# Shaping an antibody Fv against an MTTase N-terminal domain

The target is the MTTase N-terminal domain of *Frankia alni* tRNA-2-methylthio-N(6)-dimethylallyladenosine synthase: RSYEVRTFGCQMNVHDSERLSGLLESAGYVPAPPGSEADVVVFNTCAVRENADNRLYGNLGQLVPVKKGHPGMQIAVGGCLAQKDRSTILDRAPWVDVVFGTHNLHRLPVLLERARH

The starting Fv: VH: QVQLQQSGPRLVRPSQTLSLTCAISGDSISNTENDWSWIRQSPSRGLEWLGRTYYSAEWHNDYAVSVKSRITVNPDTSRNQFTLQLNSVTPEDTALYYCARRSIIGVRSDIEVFEYWGQGTLVTVSS VL: QSALTQPASVSGSPGQSITISCTGTSSDVRNLDEVNWYQQHPDKAPKVLLYEATKRISGVSSRFSGSKSGNTASLTISGLQAEDQADYHCSSDDDDSPSVFGGGTKLTVL

Structure prediction before any mutation:
């Protein structure tokens, strides 16, 4: 299965995005080719800037039709915003499959498998 | 059935190292779905999470800021157990110590609960 | 000094309803949907009752319910019984720790 990591909120999240990519690759995922639809899209969020929420939800909204046309596609949201707002994200964006906090990045492959069942 | 069995001395002198062991049955310490924690309880501070160990490609640890300079949690895969070492103890470290397994319970989230606990070990730090 | 503040004690008579609060600091508090609740009888390890603020663990009586409003999560016990006399702990995570506990609340059944 292919993946894509999208980083929102600040450049300081680059290290966490690289770590998420490494975790997914070690679990057997591959990076999605440029211009293709990934099987898993992971949003790495930062709560430092007030407008990061709007960009996140705008991006999540754009994935609604994409997910409808891609059976089995999963969307995960992590990072600082998810750490503080897990249920809010799931309520506002019910098409999101998984939310996870900053202490549990290593859990992402397990969380994706749990959500598929 | 998962069970956690604690062992270790109940009296430790100030400035020495507190050492406890938690033996696991019914699960593997290397199970990537769980983490393994030490938690202590005292009348003045209530329940206090101290640290964890877990396996994800390699062994990792996280420690509470309050004890980070003094604590080590070590897995022992050959014996399926993990240990707590707390250095340079003072009477303020007197507490009931628990080991516990934390497991993901959320379906769409990383919410975790401490579902299995050891029996507890009351450790007194005094001369 | 815990990020989660609980009253030290609450009491109620059999048949009454009681509520135990768990209040976060302003920096951690805006969303307590991730609060877990534990019951602890004397000389026993804690046992989880609720997770994700409102969801009951399988086998837990419907007399136990959870809610949240603003910066406070609440555990409500209806139809109070003698066996409910115990300590109750809330727990969550914060920026620095994957697990923090409230100070605990002793419930006395009169």

The site combines basic target residues (Lys84, Arg86, Arg107, Arg114), a strand around Val99 and a loop carrying His103 and Asn104. Numbering runs sequentially along each chain. Every structure and binding effect here is computed, not measured.

Each variant is compared with the parent sequence, the best design so far, and its mutations carry forward only where stated.

## Heavy-chain aspartate in place of Asn34, valine in place of Ile104, lysine in place of Arg108; light-chain isoleucine in place of Asp93

What do these mutations do? They are expected to hurt binding. Heavy-chain Arg108 hydrogen-bonds to the backbones of target Pro94 and Val96, whereas lysine reaches only Val96. Uncharged isoleucine forfeits a salt bridge to target Arg86.

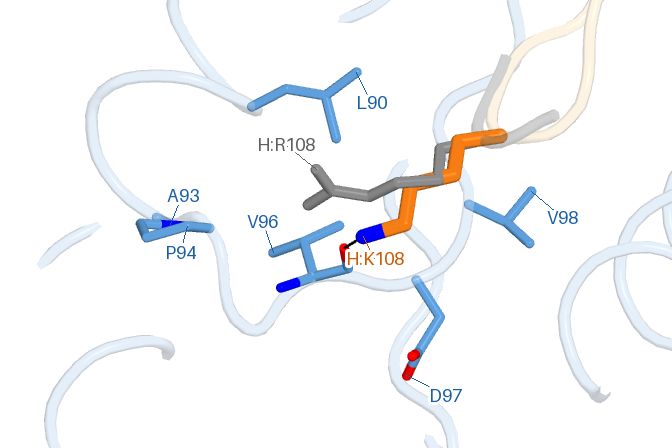
Lysine (orange) in place of heavy-chain Arg108 (gray), with target Pro94 and Val96 (blue). Throughout, dashed lines are the polar contacts of just the one model drawn; the text follows the consensus of the predictions, so the two can differ.

## Heavy-chain threonine in place of Arg52, serine in place of Arg108; light-chain glutamine in place of Ser97

Can neutral residues replace these arginines? The variant is expected to hurt greatly. Threonine loses the hydrogen bond to target His103, and serine those to target Pro94 and Val96, probably for lack of reach. Glutamine only grazes target His103.

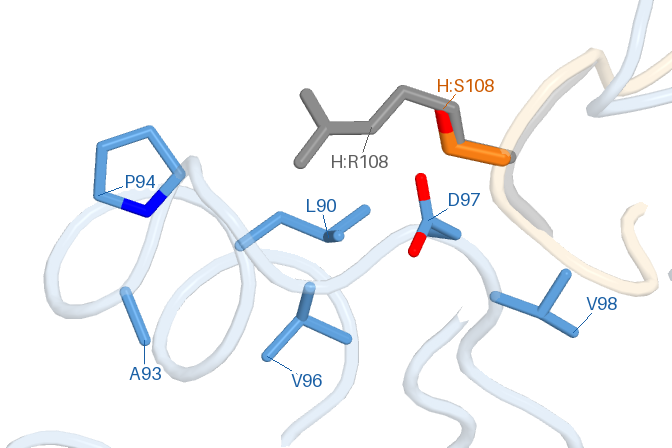
Serine in place of heavy-chain Arg108, with target Pro94 and Val96.

## Heavy-chain tyrosine in place of Ile104, phenylalanine in place of Arg108; light-chain leucine in place of Asp93

How do bulky groups fare? These are expected to hurt badly. Tyrosine gains a hydrogen bond to target Asn104, but phenylalanine cannot donate arginine's side-chain bonds, and leucine cannot pair with target Arg86.

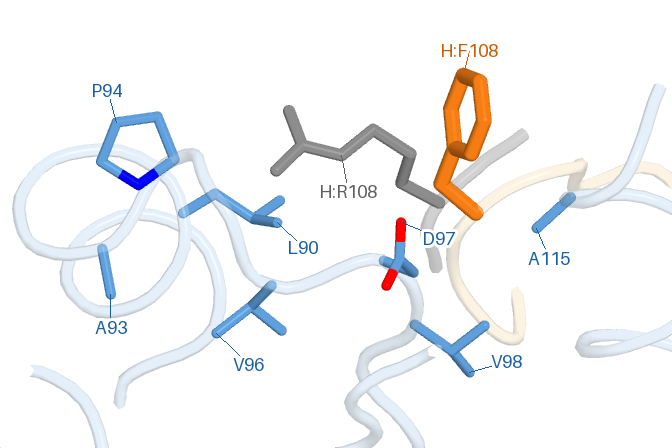
Phenylalanine in place of heavy-chain Arg108, with target Pro94 and Ala115.

## Heavy-chain glutamine in place of Ile105, leucine in place of Asp110; light-chain isoleucine in place of Asp93

What if two acids turn hydrophobic? A large loss is expected. Both salt bridges to target Arg86 vanish, along with heavy-chain Asp110's hydrogen bonds to target Gly101 and Asn104. Glutamine stays peripheral.

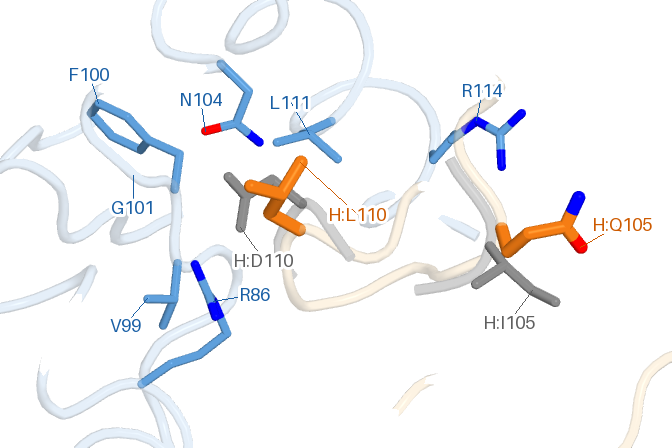
Heavy-chain leucine in place of Asp110 and glutamine in place of Ile105, with target Arg86 and Arg114.

## Heavy-chain valine in place of Ile104, lysine in place of Arg108, glutamate in place of Ser109; light-chain isoleucine in place of Asp93

Can an acid move between chains? This combination is expected to hurt. Glutamate supplies a salt bridge to target Arg86 as isoleucine removes one, but lysine misses the backbones of target Pro94 and Val96.

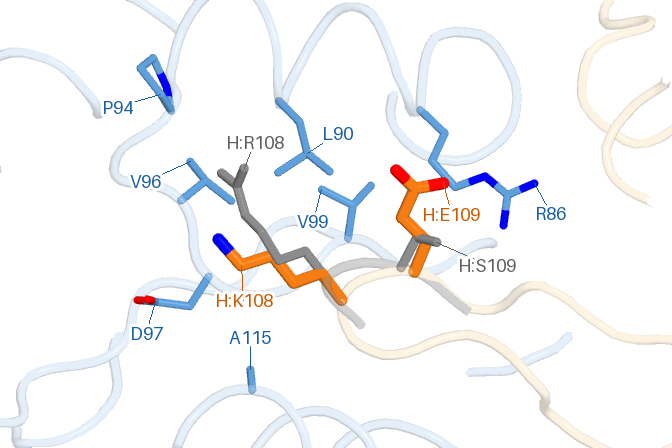
Heavy-chain lysine in place of Arg108 and glutamate in place of Ser109, with target Arg86 and Val96.

## Heavy-chain aspartate in place of Glu33, valine in place of Ile104; light-chain isoleucine in place of Asp93

What about this trio? It is expected to hurt. Aspartate preserves glutamate's contacts, but the smaller valine leaves target Leu111, and isoleucine again gives up the charge pair with target Arg86.

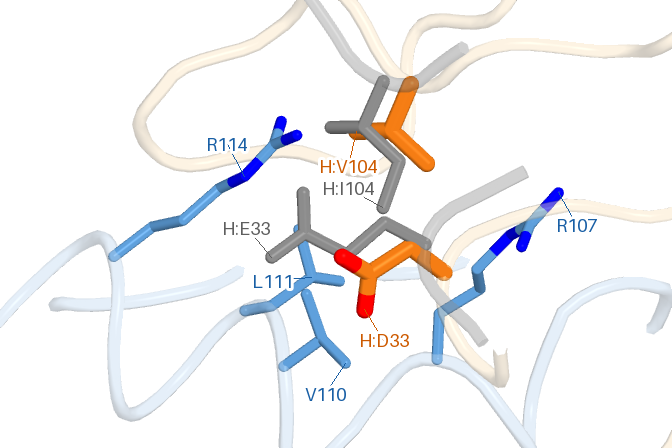
Heavy-chain valine in place of Ile104 and aspartate in place of Glu33, with target Arg107 and Leu111.

## Heavy-chain glutamate in place of Asp110; light-chain tyrosine in place of Asp94, serine in place of Pro98

How does binding respond? The mutations are expected to hurt it severely. Glutamate keeps aspartate's contacts, while both light-chain positions loosen their hold on target His103. That loosening may be responsible, though the longer acid is never tested alone.

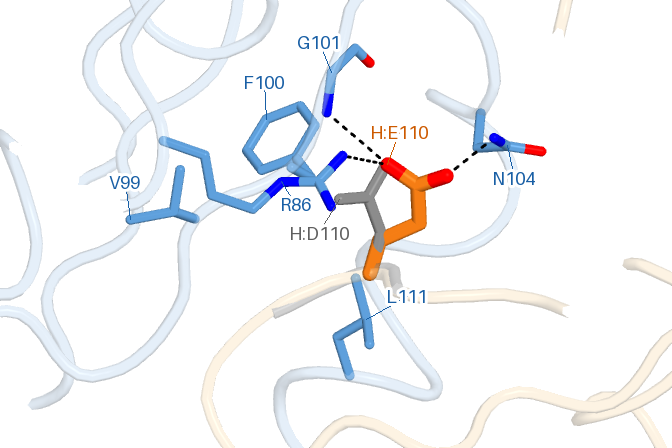
Glutamate in place of heavy-chain Asp110, with target Arg86 and Asn104.

## Heavy-chain tyrosine in place of His60, leucine in place of Ile104; light-chain threonine in place of Asp94

Do these swaps matter? They are expected to help, and enter the parent sequence. Leucine adds packing against target Val110 and a backbone hydrogen bond to target Arg114, perhaps because its branching fits the helix better. Tyrosine reaches target Arg19, and threonine keeps the existing backbone bonds. No mutation can be credited alone.

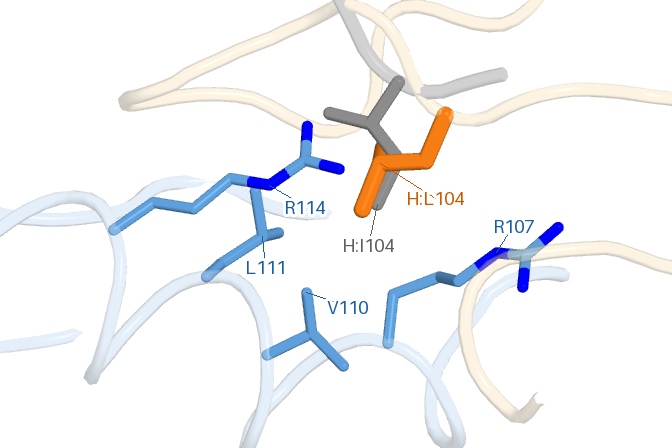
Leucine in place of heavy-chain Ile104, with target Val110 and Arg114.

## Heavy-chain glutamate in place of Ser56, valine in place of Ile105, glutamate in place of Val107; light-chain aspartate in place of Ser97

What does extra negative charge bring? Little change is expected. Heavy-chain Glu56 gains contact with target Leu23, while heavy-chain Glu107 loses valine's packing against target Arg114, possibly an even trade.

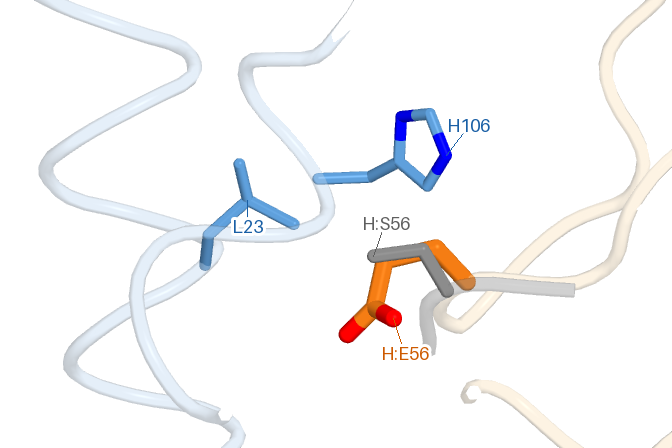
Glutamate in place of heavy-chain Ser56, with target Leu23 and His106.

## Heavy-chain glutamine in place of Arg52, tryptophan in place of Arg108; light-chain aspartate in place of Glu34

Does this set suit the site? It is expected to hurt considerably. Tryptophan rests against target Ala115 without arginine's bonds to target Pro94 and Val96, and glutamine releases target His103. Aspartate still pairs with target Arg86.

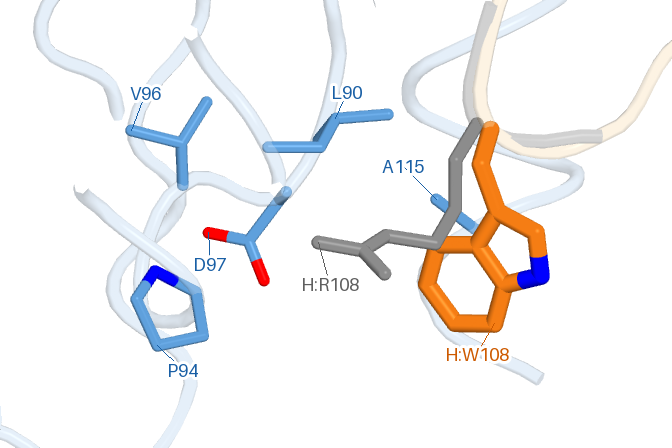
Tryptophan in place of heavy-chain Arg108, with target Pro94 and Ala115.

## Heavy-chain leucine in place of Asp110; light-chain tyrosine in place of Asp96, leucine in place of Ser97

Can packing substitute for charge? Here it is expected to hurt greatly. Heavy-chain Leu110 packs widely but lacks the salt bridge to target Arg86 and the bonds to target Gly101 and Asn104. The mutated light-chain positions keep their contacts, which suggests the missing carboxylate matters.

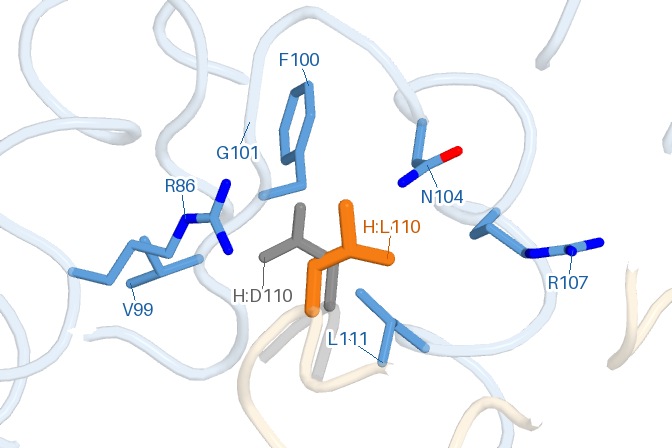
Leucine in place of heavy-chain Asp110, with target Arg86 and Asn104.

## Heavy-chain valine in place of Ile105, aspartate in place of Glu115; light-chain glutamate in place of Asp93, aspartate in place of Ser97

What follows from these mutations? Predicted binding stays about level. Light-chain Glu93 keeps the salt bridge to target Arg86 and reaches target His103. Contacts at the other mutated positions are unchanged.

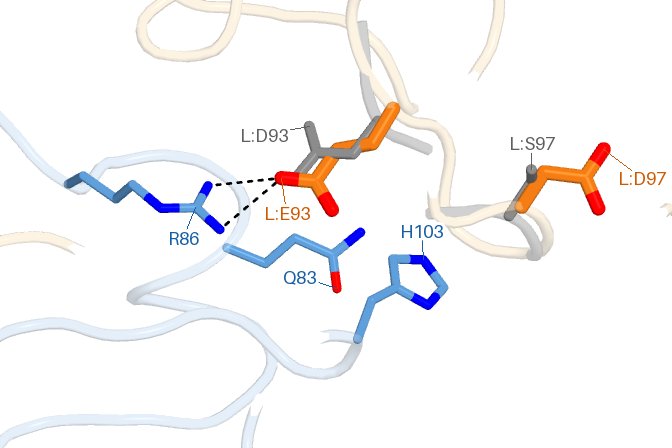
Light-chain glutamate in place of Asp93 and aspartate in place of Ser97, with target Arg86 and His103.

## Heavy-chain glutamate in place of Val107; light-chain aspartate in place of Glu34, glutamate in place of Asp93, aspartate in place of Ser97

How do these acids fare together? They are expected to help slightly, and join the parent sequence. The longer light-chain Glu93 lies against target Gln83 and His103 while holding target Arg86. The other three positions lose contacts, so the gain is only partly explained.

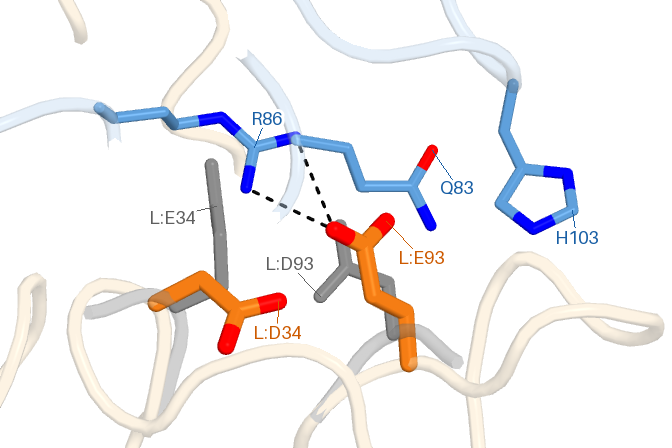
Light-chain glutamate in place of Asp93 and aspartate in place of Glu34, with target Gln83 and Arg86.

## Heavy-chain glutamate in place of Ser56, phenylalanine in place of Trp59; light-chain asparagine in place of Asp33

Does this variant shift binding? No real difference is expected. Glutamate adds contact with target Leu23, phenylalanine remains off the interface, and asparagine trades a hydrogen bond with target Ser87 for one with target Lys84.

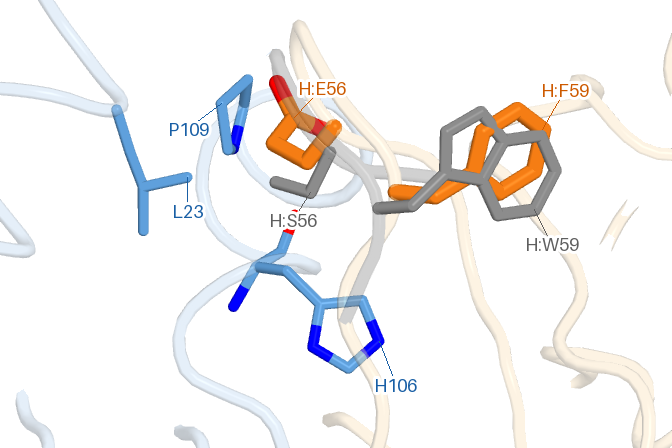
Heavy-chain glutamate in place of Ser56 and phenylalanine in place of Trp59, with target Leu23 and His106.

## Heavy-chain phenylalanine in place of Tyr54, isoleucine in place of Ser56, glutamate in place of Ser109; light-chain glycine in place of Arg30

What is their joint effect? They are expected to hurt. Lacking a hydroxyl, phenylalanine loses the hydrogen bond to target Arg19. Glutamate meets target Arg86 and Leu90 but forms no salt bridge.

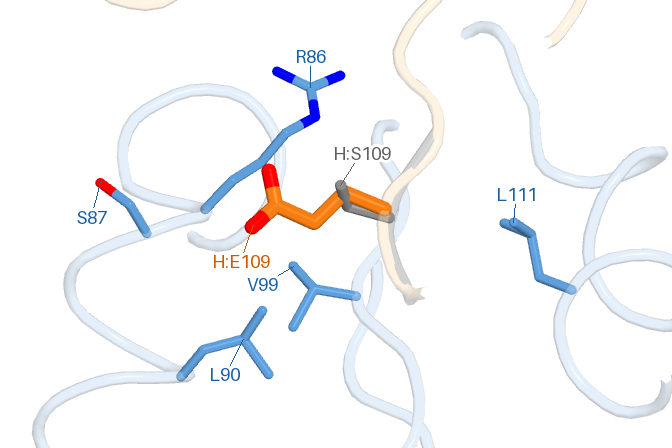
Glutamate in place of heavy-chain Ser109, with target Arg86 and Leu90.

## Heavy-chain glutamate in place of Ser56, valine in place of Ile105, alanine in place of Gly106

And with only the heavy chain mutated? The variant is expected to help slightly, and becomes the parent sequence. Glutamate extends beyond target His106 to Arg107, Pro109 and Val110, hydrogen-bonding to that valine's backbone. The other two positions keep their contacts. Earlier variants with this glutamate make little difference, so context probably matters.

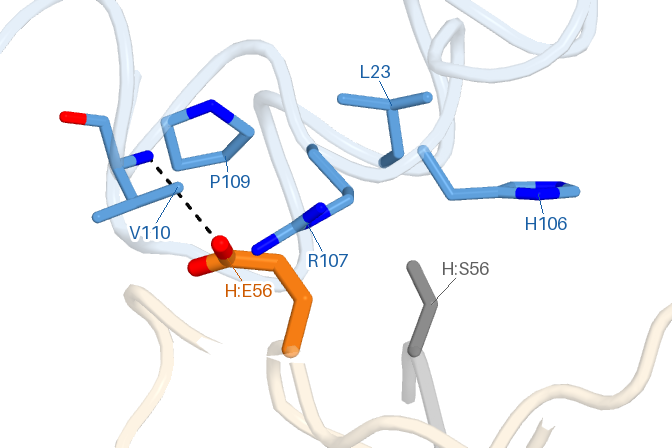
Glutamate in place of heavy-chain Ser56, with target Pro109 and Val110.

## Heavy-chain aspartate in place of Glu33, serine in place of Tyr60, tyrosine in place of Arg108

Where does this combination lead? It is expected to hurt sharply. Tyrosine misses the bonds to target Pro94 and Val96, the shorter aspartate loses a salt bridge to target Arg114, and serine leaves target His106.

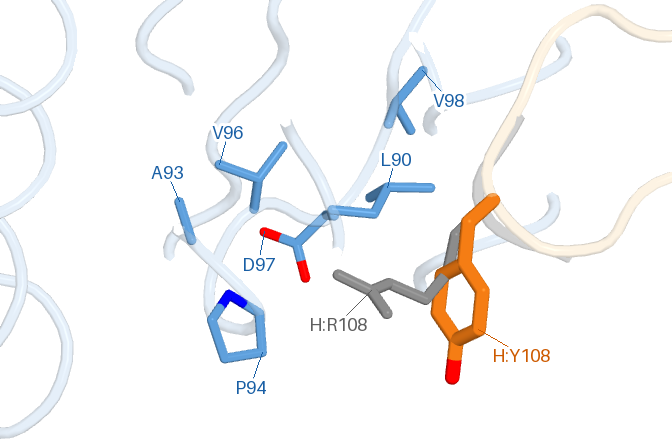
Tyrosine in place of heavy-chain Arg108, with target Pro94 and Val96.

## Heavy-chain glutamine in place of Thr32, aspartate in place of Ala106, methionine in place of Glu107

How do these side chains compare? They are expected to hurt greatly. Glutamine loses packing against target Val110, and heavy-chain Glu33 loses its salt bridge to target Arg114. Yet the mutated positions keep their backbone bonds and methionine gains packing, so the size of the loss is unexplained.

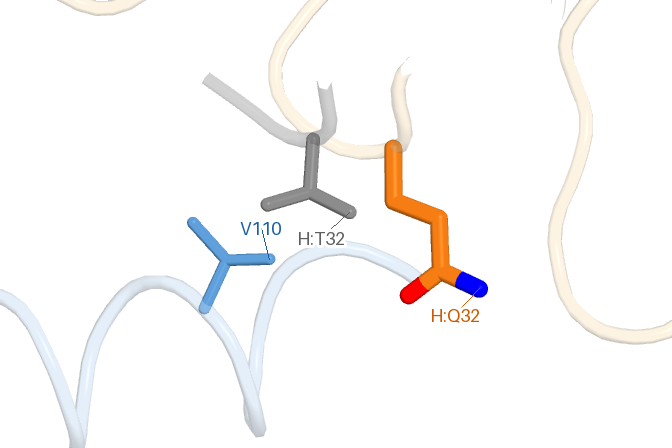
Glutamine in place of heavy-chain Thr32, with target Val110.

## Heavy-chain serine in place of Glu56, valine in place of Ser109; light-chain aspartate in place of Glu93, serine in place of Asp97

What if three reversions accompany a new valine? Together they are expected to hurt. Valine gains contact with target Arg86 and Leu90, but heavy-chain Ser56 falls short of target Pro109 and Val110, and light-chain Asp93 of target Gln83 and His103.

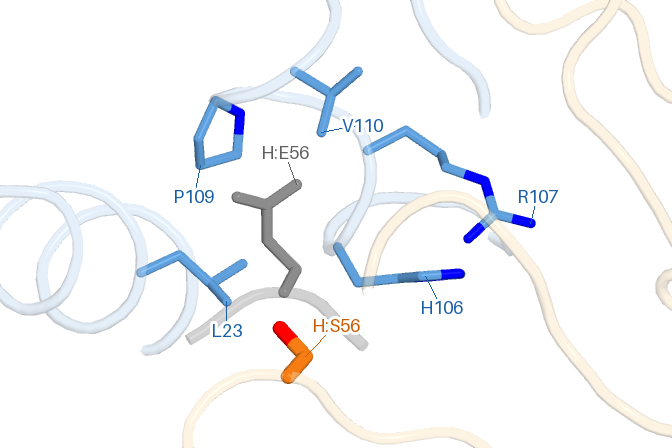
Serine in place of heavy-chain Glu56, with target Pro109 and Val110.

## The resulting design and what the predictions favor

The best design carries heavy-chain Glu56, Tyr60, Leu104, Val105, Ala106 and Glu107, plus light-chain Asp34, Glu93, Thr94 and Asp97. It is predicted to bind far better than the start, with a confidently modelled interface.

Its sequence: VH: QVQLQQSGPRLVRPSQTLSLTCAISGDSISNTENDWSWIRQSPSRGLEWLGRTYYEAEWYNDYAVSVKSRITVNPDTSRNQFTLQLNSVTPEDTALYYCARRSLVAERSDIEVFEYWGQGTLVTVSS VL: QSALTQPASVSGSPGQSITISCTGTSSDVRNLDDVNWYQQHPDKAPKVLLYEATKRISGVSSRFSGSKSGNTASLTISGLQAEDQADYHCSSETDDDPSVFGGGTKLTVL

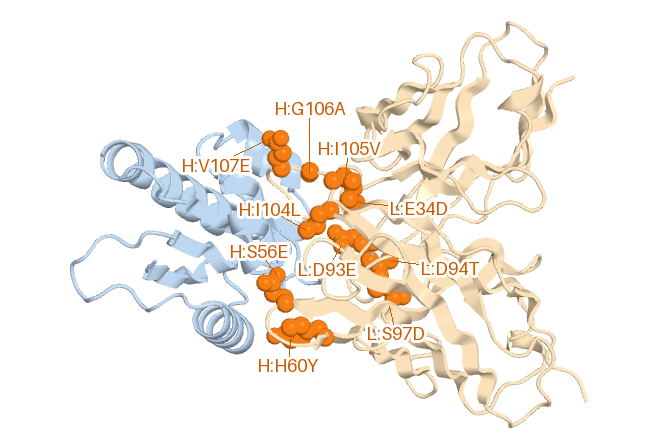
The final complex, with the target pale blue, the binder pale orange and mutated side chains as orange spheres.

Because mutations always come in groups, these preferences are inferences. The predictions favor arginine at heavy-chain 108, donating hydrogen bonds to the backbones of target Pro94 and Val96, and aspartate at heavy-chain 110, engaging target Arg86, Gly101 and Asn104. Both also pair their backbones with target Val99.

Around that core, they favor an acid at light-chain 93 for target Arg86, leucine at heavy-chain 104 against target Leu111 and Arg114, and, depending on context, glutamate at heavy-chain 56. Heavy-chain Arg52 and light-chain Pro98 appear worth keeping beside target His103.

They disfavor every tested replacement of heavy-chain Arg108, even lysine, as well as hydrophobic replacements for the acids at heavy-chain 110 and light-chain 93.